The target is YojE from Bacillales, or possibly one domain of it.

Target sequence: MEKENVNYQQLLEEYRSIWNNRLLTAKDQTSEETLIQAIKRELLDENSHPRIRKDKYEKFYSAVKRVTASQISNESKVKFIEMHIEMMEEIS

Starting nanobody, numbered sequentially along the chain: DVQLQASGGGSVQAGGSLRLSCVASQNISKFISVGWYRQVPGSQRERVALILPSRIRYAGSVEGRFTISRDNAKNSIYLQMNNLKPEDSAVYYCRASNTNVYWGQGTQVTVSS

The predicted pose of the binder on its target:
Amino acid sequence: MEKENVNYQQLLEEYRSIWNNRLLTAKDQTSEETLIQAIKRELLDENSHPRIRKDKYEKFYSAVKRVTASQISNESKVKFIEMHIEMMEEIS
Amino acid sequence: DVQLQASGGGSVQAGGSLRLSCVASQNISKFISVGWYRQVPGSQRERVALILPSRIRYAGSVEGRFTISRDNAKNSIYLQMNNLKPEDSAVYYCRASNTNVYWGQGTQVTVSS
């Protein structure tokens, strides 16, 4: 019933700009999947050496601060925050 | 390397049902998405159903008729297809994604009038 008209290509471009991060989309991966993977890697601090990784709650707090301080639309800010919350629920 | 083995296709009359299965060679909980796409000759593969973190997405043309599910214990992904229509005829592909996208070999579904 509910139809979501989210422009994930736009959100992915906004993510790249806010995080100053060139994300490569894998062959056949959608913009939504690319964004979800990027959020997961960031929350798990996977680009850091395992011994110095920050915990996911610290990363989540930093992500929310970064999103709210950015110059993107309020609609995009809400969507990014929703996606980070959803990913926190997925990570065990 | 990830292997996906799809099965359950076949021929049915319109209004009938089929259940597709896909068995993965590794734990399906490690993917960010798992699901089913379909393709008719001459067209691009189209999304049918996809499980993502905290959401399930269906193509509008199948919503209410198809149900995707998974069984992590069996490393399996299922597509229950009810009230099948001739326009559902296609090759159905199991798909999983993490850093990369992986495809199964496909299983043919043919729905006759």

All structures and effects on binding described here are computed predictions, not measurements.

Q: What is the predicted net effect on binding when the starting nanobody, our baseline, takes the swap Ile32 to Ser?

A: A large loss. In the baseline, this CDR1 isoleucine rests against the target's Glu33, Ile36 and Gln37. With serine, no reliable binding pose emerges, suggesting that a small polar side chain cannot replace that nonpolar surface.

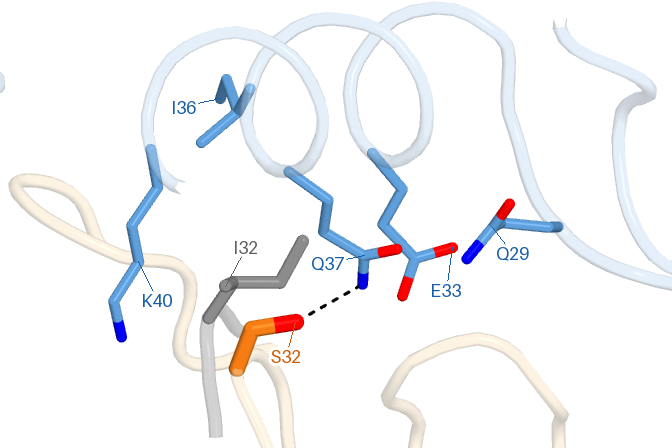
Ile32 to Ser beside the target's Glu33, Ile36 and Gln37, with the old side chain gray, the new one orange and target residues blue. In every panel, a dashed line is a polar contact in that particular model; the discussion ignores those that don't recur across predictions.

Q: Is a variant with Ile32 to Arg, Leu52 to His and Arg55 to Lys predicted to bind more strongly or more weakly than the baseline?

A: Far more weakly, and its placement is uncertain. In CDR2, the baseline's Leu52 grazes the target's Glu32, Glu33 and Ile36, while Arg55 hydrogen-bonds to target Tyr8 and forms salt bridges with Glu32 and Glu86. Lysine keeps the charge but has fewer hydrogen-bond donors. Any of these swaps could be responsible.

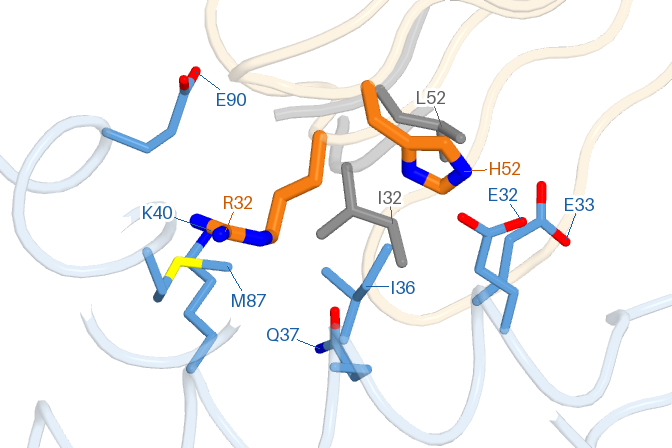
Ile32 to Arg and Leu52 to His, overlaid on the baseline pose near the target's Glu32, Glu33 and Ile36.

Q: Does Asn98 to Asp make the nanobody a better predicted binder?

A: Yes, it does, and this variant becomes the baseline. Either residue at this CDR3 position hydrogen-bonds to the target's Gln29 through its backbone, and the neighboring Thr99 now packs against target Gln37. The negative charge may help, though no new side-chain contact at position 98 explains the gain.

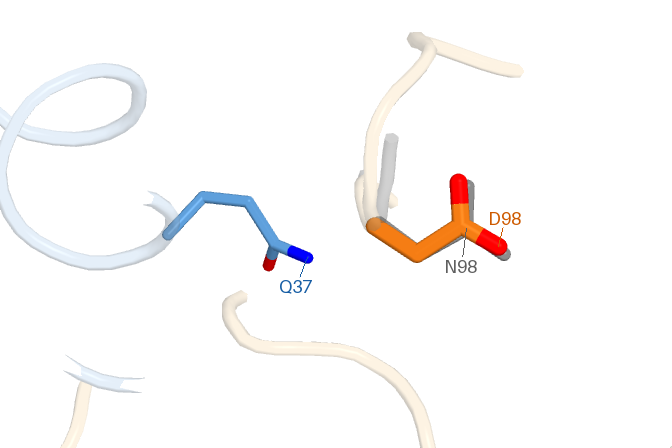
Asn98 to Asp, shown with the target's Gln37.

Q: Can you say whether Ile32 to Val with Ser33 to Lys raises predicted binding?

A: It doesn't; it lowers it sharply, leaving no dependable pose. The baseline's Ser33 sits against the target's Glu33 and hydrogen-bonds to it. Lysine offers a complementary charge but may be too long, while valine trims the nonpolar surface at position 32. This step cannot separate their effects.

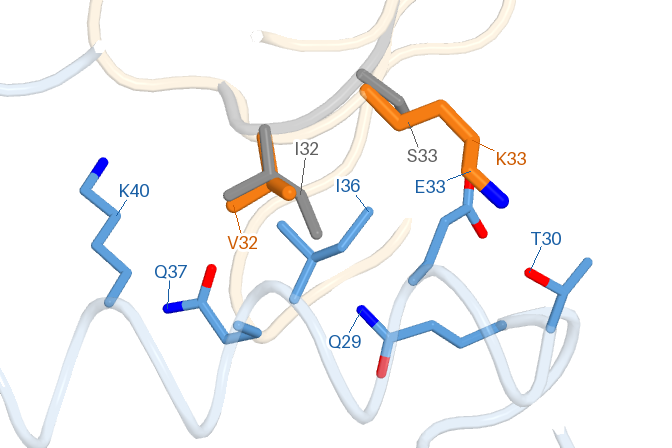
Ile32 to Val and Ser33 to Lys, overlaid on the baseline pose near the target's Glu33, Ile36 and Gln37.

Q: Is Ile32 to Gly with Ser97 to Phe likely to strengthen binding?

A: No, it is predicted to weaken it greatly, and the docking becomes unreliable. Glycine removes the side chain that lies against the target's Ile36, and phenylalanine lacks the hydroxyl that Ser97 offers in its hydrogen bond to target Gln29. Either could be costly.

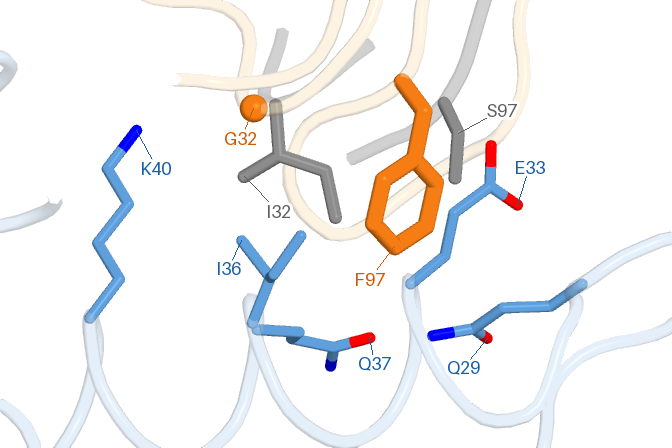
Ile32 to Gly and Ser97 to Phe near the target's Gln29, Glu33, Ile36 and Gln37.

Q: What net effect on binding is expected from Leu52 to Tyr with Asp98 to Gln?

A: A net loss, so the baseline stands. Tyr52 presses against the target's Glu32, Glu33 and Ile36, which leucine only brushes. Gln98 keeps the backbone hydrogen bond to target Gln29 but drops the charge, and the nanobody's Thr99 loses its packing on target Gln37. The ring's closer contact evidently does not make the pair worthwhile.

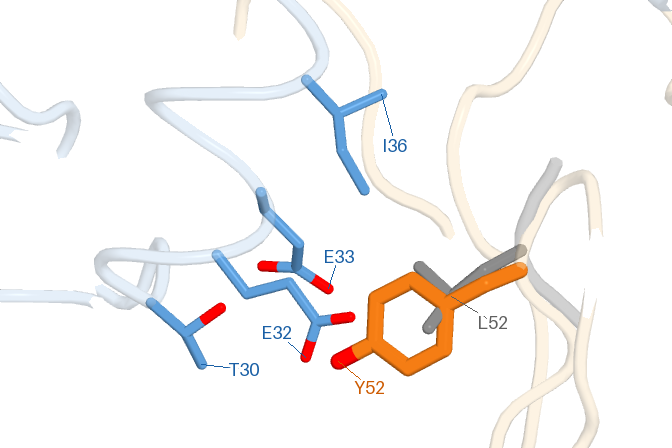
Leu52 to Tyr beside the target's Glu32, Glu33 and Ile36.

Q: Is the variant with Pro53 to Ile, Arg55 to Lys and Ser97 to Arg a stronger or weaker predicted binder?

A: Much weaker, with no trustworthy pose. The baseline's Pro53 lies against the target's Ile36, Met87 and Glu90, its Arg55 binds target Tyr8 and Glu86, and its Ser97 bonds to target Gln29. With all of these altered together, the cause is unresolved.

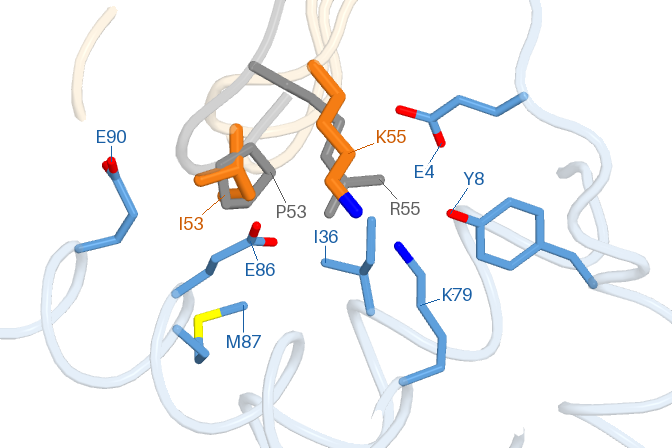
Pro53 to Ile and Arg55 to Lys among the target's Tyr8, Ile36, Glu86, Met87 and Glu90.

Q: Do Arg57 to Leu and Arg95 to Lys make a better binder in the prediction?

A: No, a worse one. Leu57 gives up arginine's hydrogen bond to the target's Tyr8 and salt bridge with Glu32, and merely skims Thr30. In CDR3, Lys95 preserves the bonds to target Glu33 and the Asp28 backbone, and adds one to Gln29. The pose shifts, bringing the nanobody's Tyr37 onto target Asp28 and loosening CDR2's contact with target Glu86 and Glu90. The lost charge pair is a plausible cause, but is not tested alone.

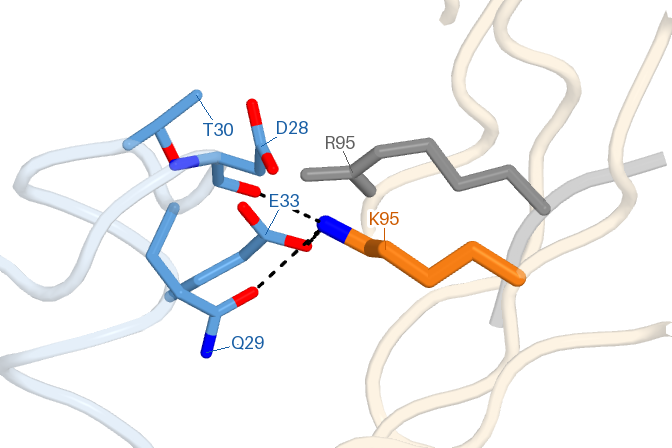
Arg95 to Lys beside the target's Asp28, Gln29 and Glu33.

Q: Would you say that Ile32 to Leu, Ser54 to Ile and Arg57 to Tyr raise predicted binding?

A: They don't; they lower it. Leu32 still meets the target's Glu33 and Gln37 but misses Ile36. Ile54 extends serine's contact with target Glu86 to Ile36, Met83 and Met87. Tyr57 rests on target Glu4 instead of bonding to Tyr8 and Glu32, and the nanobody's Arg55 loses its salt bridge with target Glu86. The added nonpolar contact apparently cannot offset these losses.

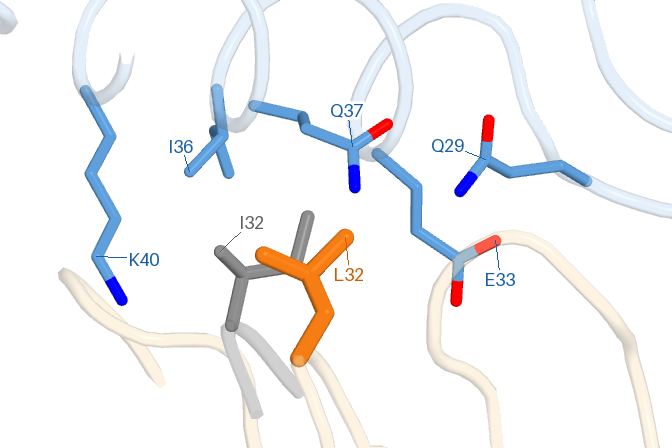
Ile32 to Leu beside the target's Glu33, Ile36 and Gln37.

Q: Are Ile32 to Val, Ser33 to Ala and Leu52 to Tyr likely to strengthen binding?

A: No, they are predicted to weaken it severely, and no convincing pose forms. Valine shortens the side chain facing the target's Ile36, alanine removes the hydroxyl facing target Glu33, and tyrosine adds bulk nearby. Disturbing this shared patch from several sides may be too much.

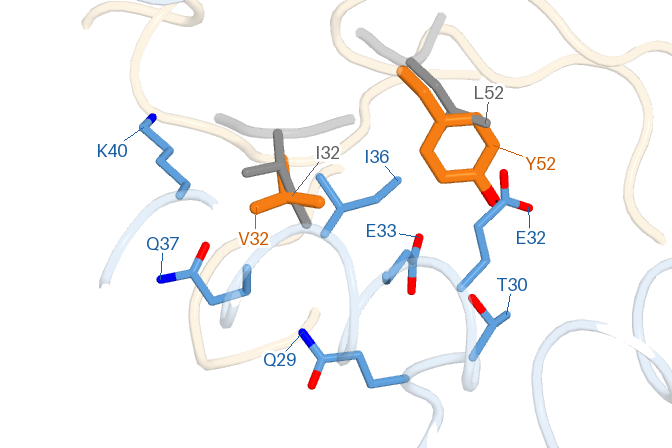
Ile32 to Val and Leu52 to Tyr around the target's Glu32, Glu33, Ile36 and Gln37.

Q: What is the computed net effect on binding of Leu52 to Asn with Ser54 to Asn?

A: A large loss, with the pose left in doubt. In the baseline, Leu52 lightly touches the target's Glu32, Glu33 and Ile36, and Ser54 lies against target Glu86. Polar amides may fit poorly here, but such modest contacts do not readily explain so big a drop.

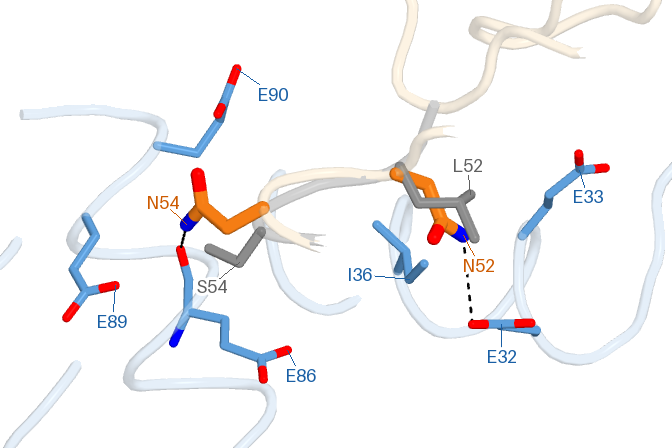
Leu52 to Asn and Ser54 to Asn near the target's Glu32, Glu33, Ile36 and Glu86.

Q: With Leu52 to Tyr alone, is the nanobody predicted to be stronger or weaker than the baseline?

A: Weaker. The ring again turns a glancing touch into packing against the target's Glu32, Glu33 and Ile36. This step shows that tyrosine is unfavorable by itself, perhaps because it crowds the helix or shields the glutamates from water. More contact need not mean a better fit.

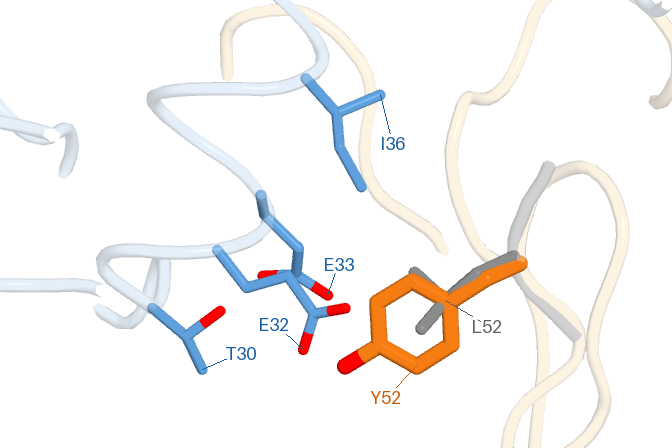
Leu52 to Tyr next to the target's Thr30, Glu32, Glu33 and Ile36.

Q: Do Arg57 to Glu, Asp98 to Tyr and Thr99 to Phe make a better predicted binder?

A: No, a far worse one, with no credible pose. Glu57 puts a negative charge where arginine pairs with the target's Glu32, which should repel. The aromatic rings replace small polar residues facing target Gln29 and Gln37, and may also contribute.

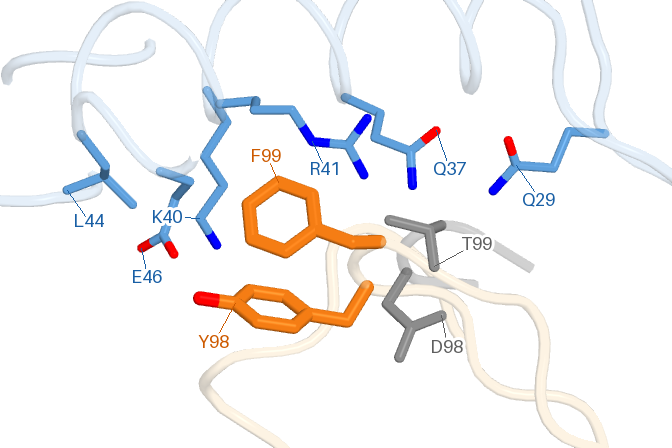
Asp98 to Tyr and Thr99 to Phe near the target's Gln29, Gln37, Lys40 and Arg41.

Q: Can you tell whether Ser29 to Thr with Thr99 to Asp raises predicted binding?

A: It does, and both swaps enter the baseline. The nanobody's position 29, in CDR1, has no lasting target contact before or after. Asp99 keeps threonine's packing on the target's Gln37, hydrogen-bonds to it and gains a salt bridge with target Arg41. That charge pairing is the likelier explanation, although neither swap is tested alone.

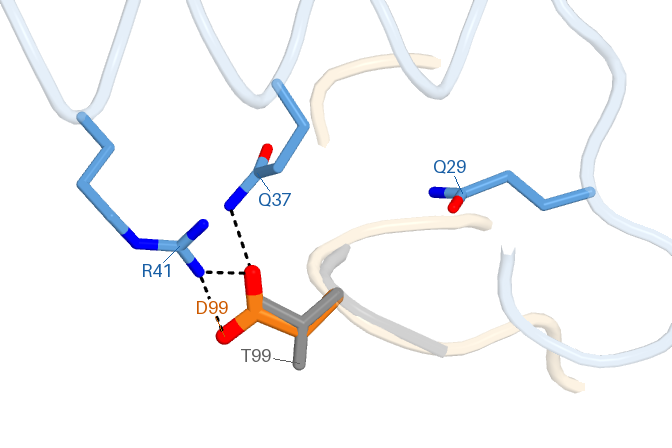
Thr99 to Asp beside the target's Gln37 and Arg41.

Q: Are Pro53 to Leu, Asp98 to Glu and Asp99 to Glu likely to strengthen binding?

A: Yes, a gain is predicted, and all three join the baseline. Leu53 keeps proline's contacts with the target's Ile36, Met87 and Glu90 and also reaches Glu86, while the nanobody's Leu52 settles onto target Glu32 and Ile36. Glu98 and Glu99 preserve the bonds to target Gln29, Gln37 and Arg41, though Glu99 approaches the like-charged Glu46. The nanobody's Ser54 eases off target Glu86, and its Arg57 loses the bond to target Tyr8. Fuller leucine packing may outweigh these costs, but no single swap can take the credit.

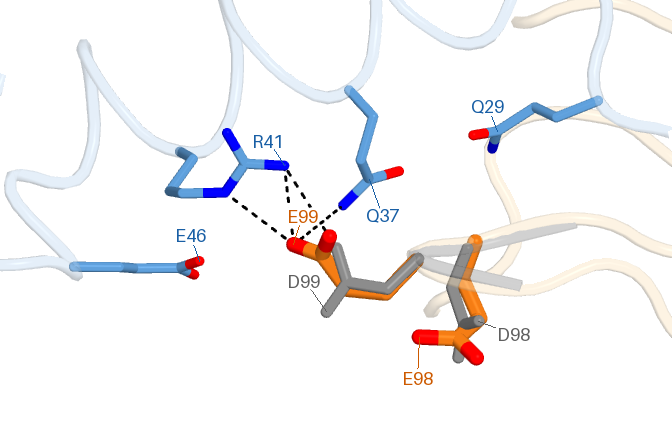
Asp98 to Glu and Asp99 to Glu near the target's Gln29, Gln37, Arg41 and Glu46.

Q: What is the predicted net effect on binding of Leu53 to Phe, Ser54 to Val and Glu98 to Lys?

A: A large loss. Phe53 keeps contact with the target's Ile36, Met87 and Glu90 but not Glu86, and Val54 only grazes target Glu90. Lys98 retains the backbone bond to target Gln29 while reversing the charge. The nanobody's Glu99 lets go of target Gln37, and its Leu52 leaves target Ile36. Both loops seem to fit less well, although Arg55 regains a bond to target Tyr8.

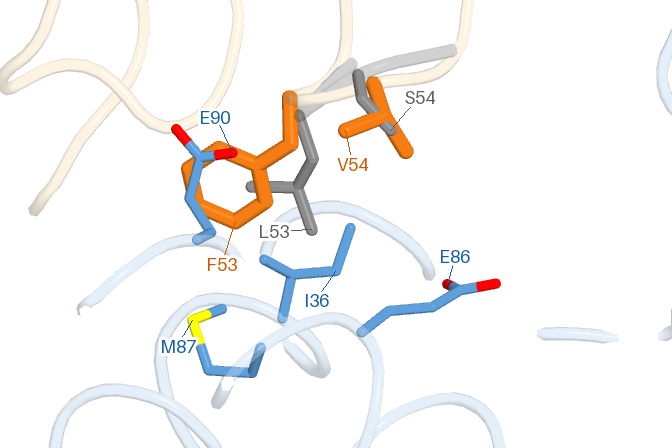
Leu53 to Phe and Ser54 to Val beside the target's Ile36, Glu86, Met87 and Glu90.

The best design overall carries Ser29 to Thr, Pro53 to Leu, Asn98 to Glu and Thr99 to Glu. It has a confidently modelled interface and is predicted to bind far better than the starting nanobody.

Final sequence: DVQLQASGGGSVQAGGSLRLSCVASQNITKFISVGWYRQVPGSQRERVALILLSRIRYAGSVEGRFTISRDNAKNSIYLQMNNLKPEDSAVYYCRASEENVYWGQGTQVTVSS

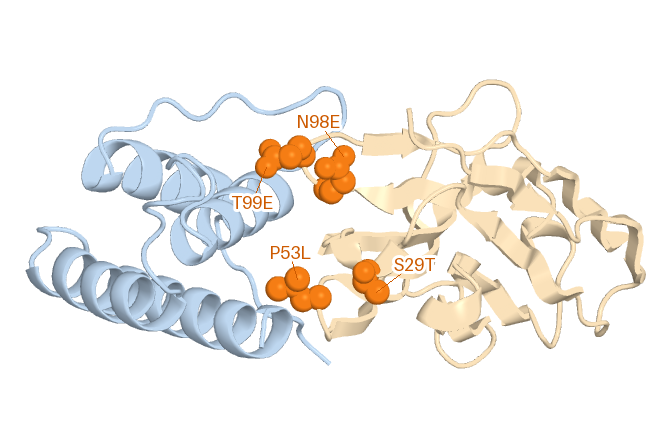
The whole final complex, with the target pale blue, the nanobody pale orange and side chains that differ from the start as orange spheres.

The predictions favor aliphatic side chains around the target's Ile36 and Met87: the nanobody's Ile32, Leu52 and Leu53. They favor positive charges facing the target's glutamates, with Arg55 and Arg57 at Glu32, Arg55 also at Glu86, and Arg95 at Glu33. The nanobody's small polar Ser33 and Ser97 bond to target Glu33 and Gln29, while its Val101 and Trp103 meet the loop around target Asp28. Acidic residues are favored at nanobody positions 98 and 99, the latter reaching target Gln37 and Arg41.

The clearest swaps to avoid are Ile32 to Ser and Leu52 to Tyr, each predicted to weaken binding on its own. Every other variant that replaces Ile32, a serine at 33, 54 or 97, or an interface arginine, or that removes the negative charge at 98, also fares worse in the predictions, though that evidence comes from combined swaps.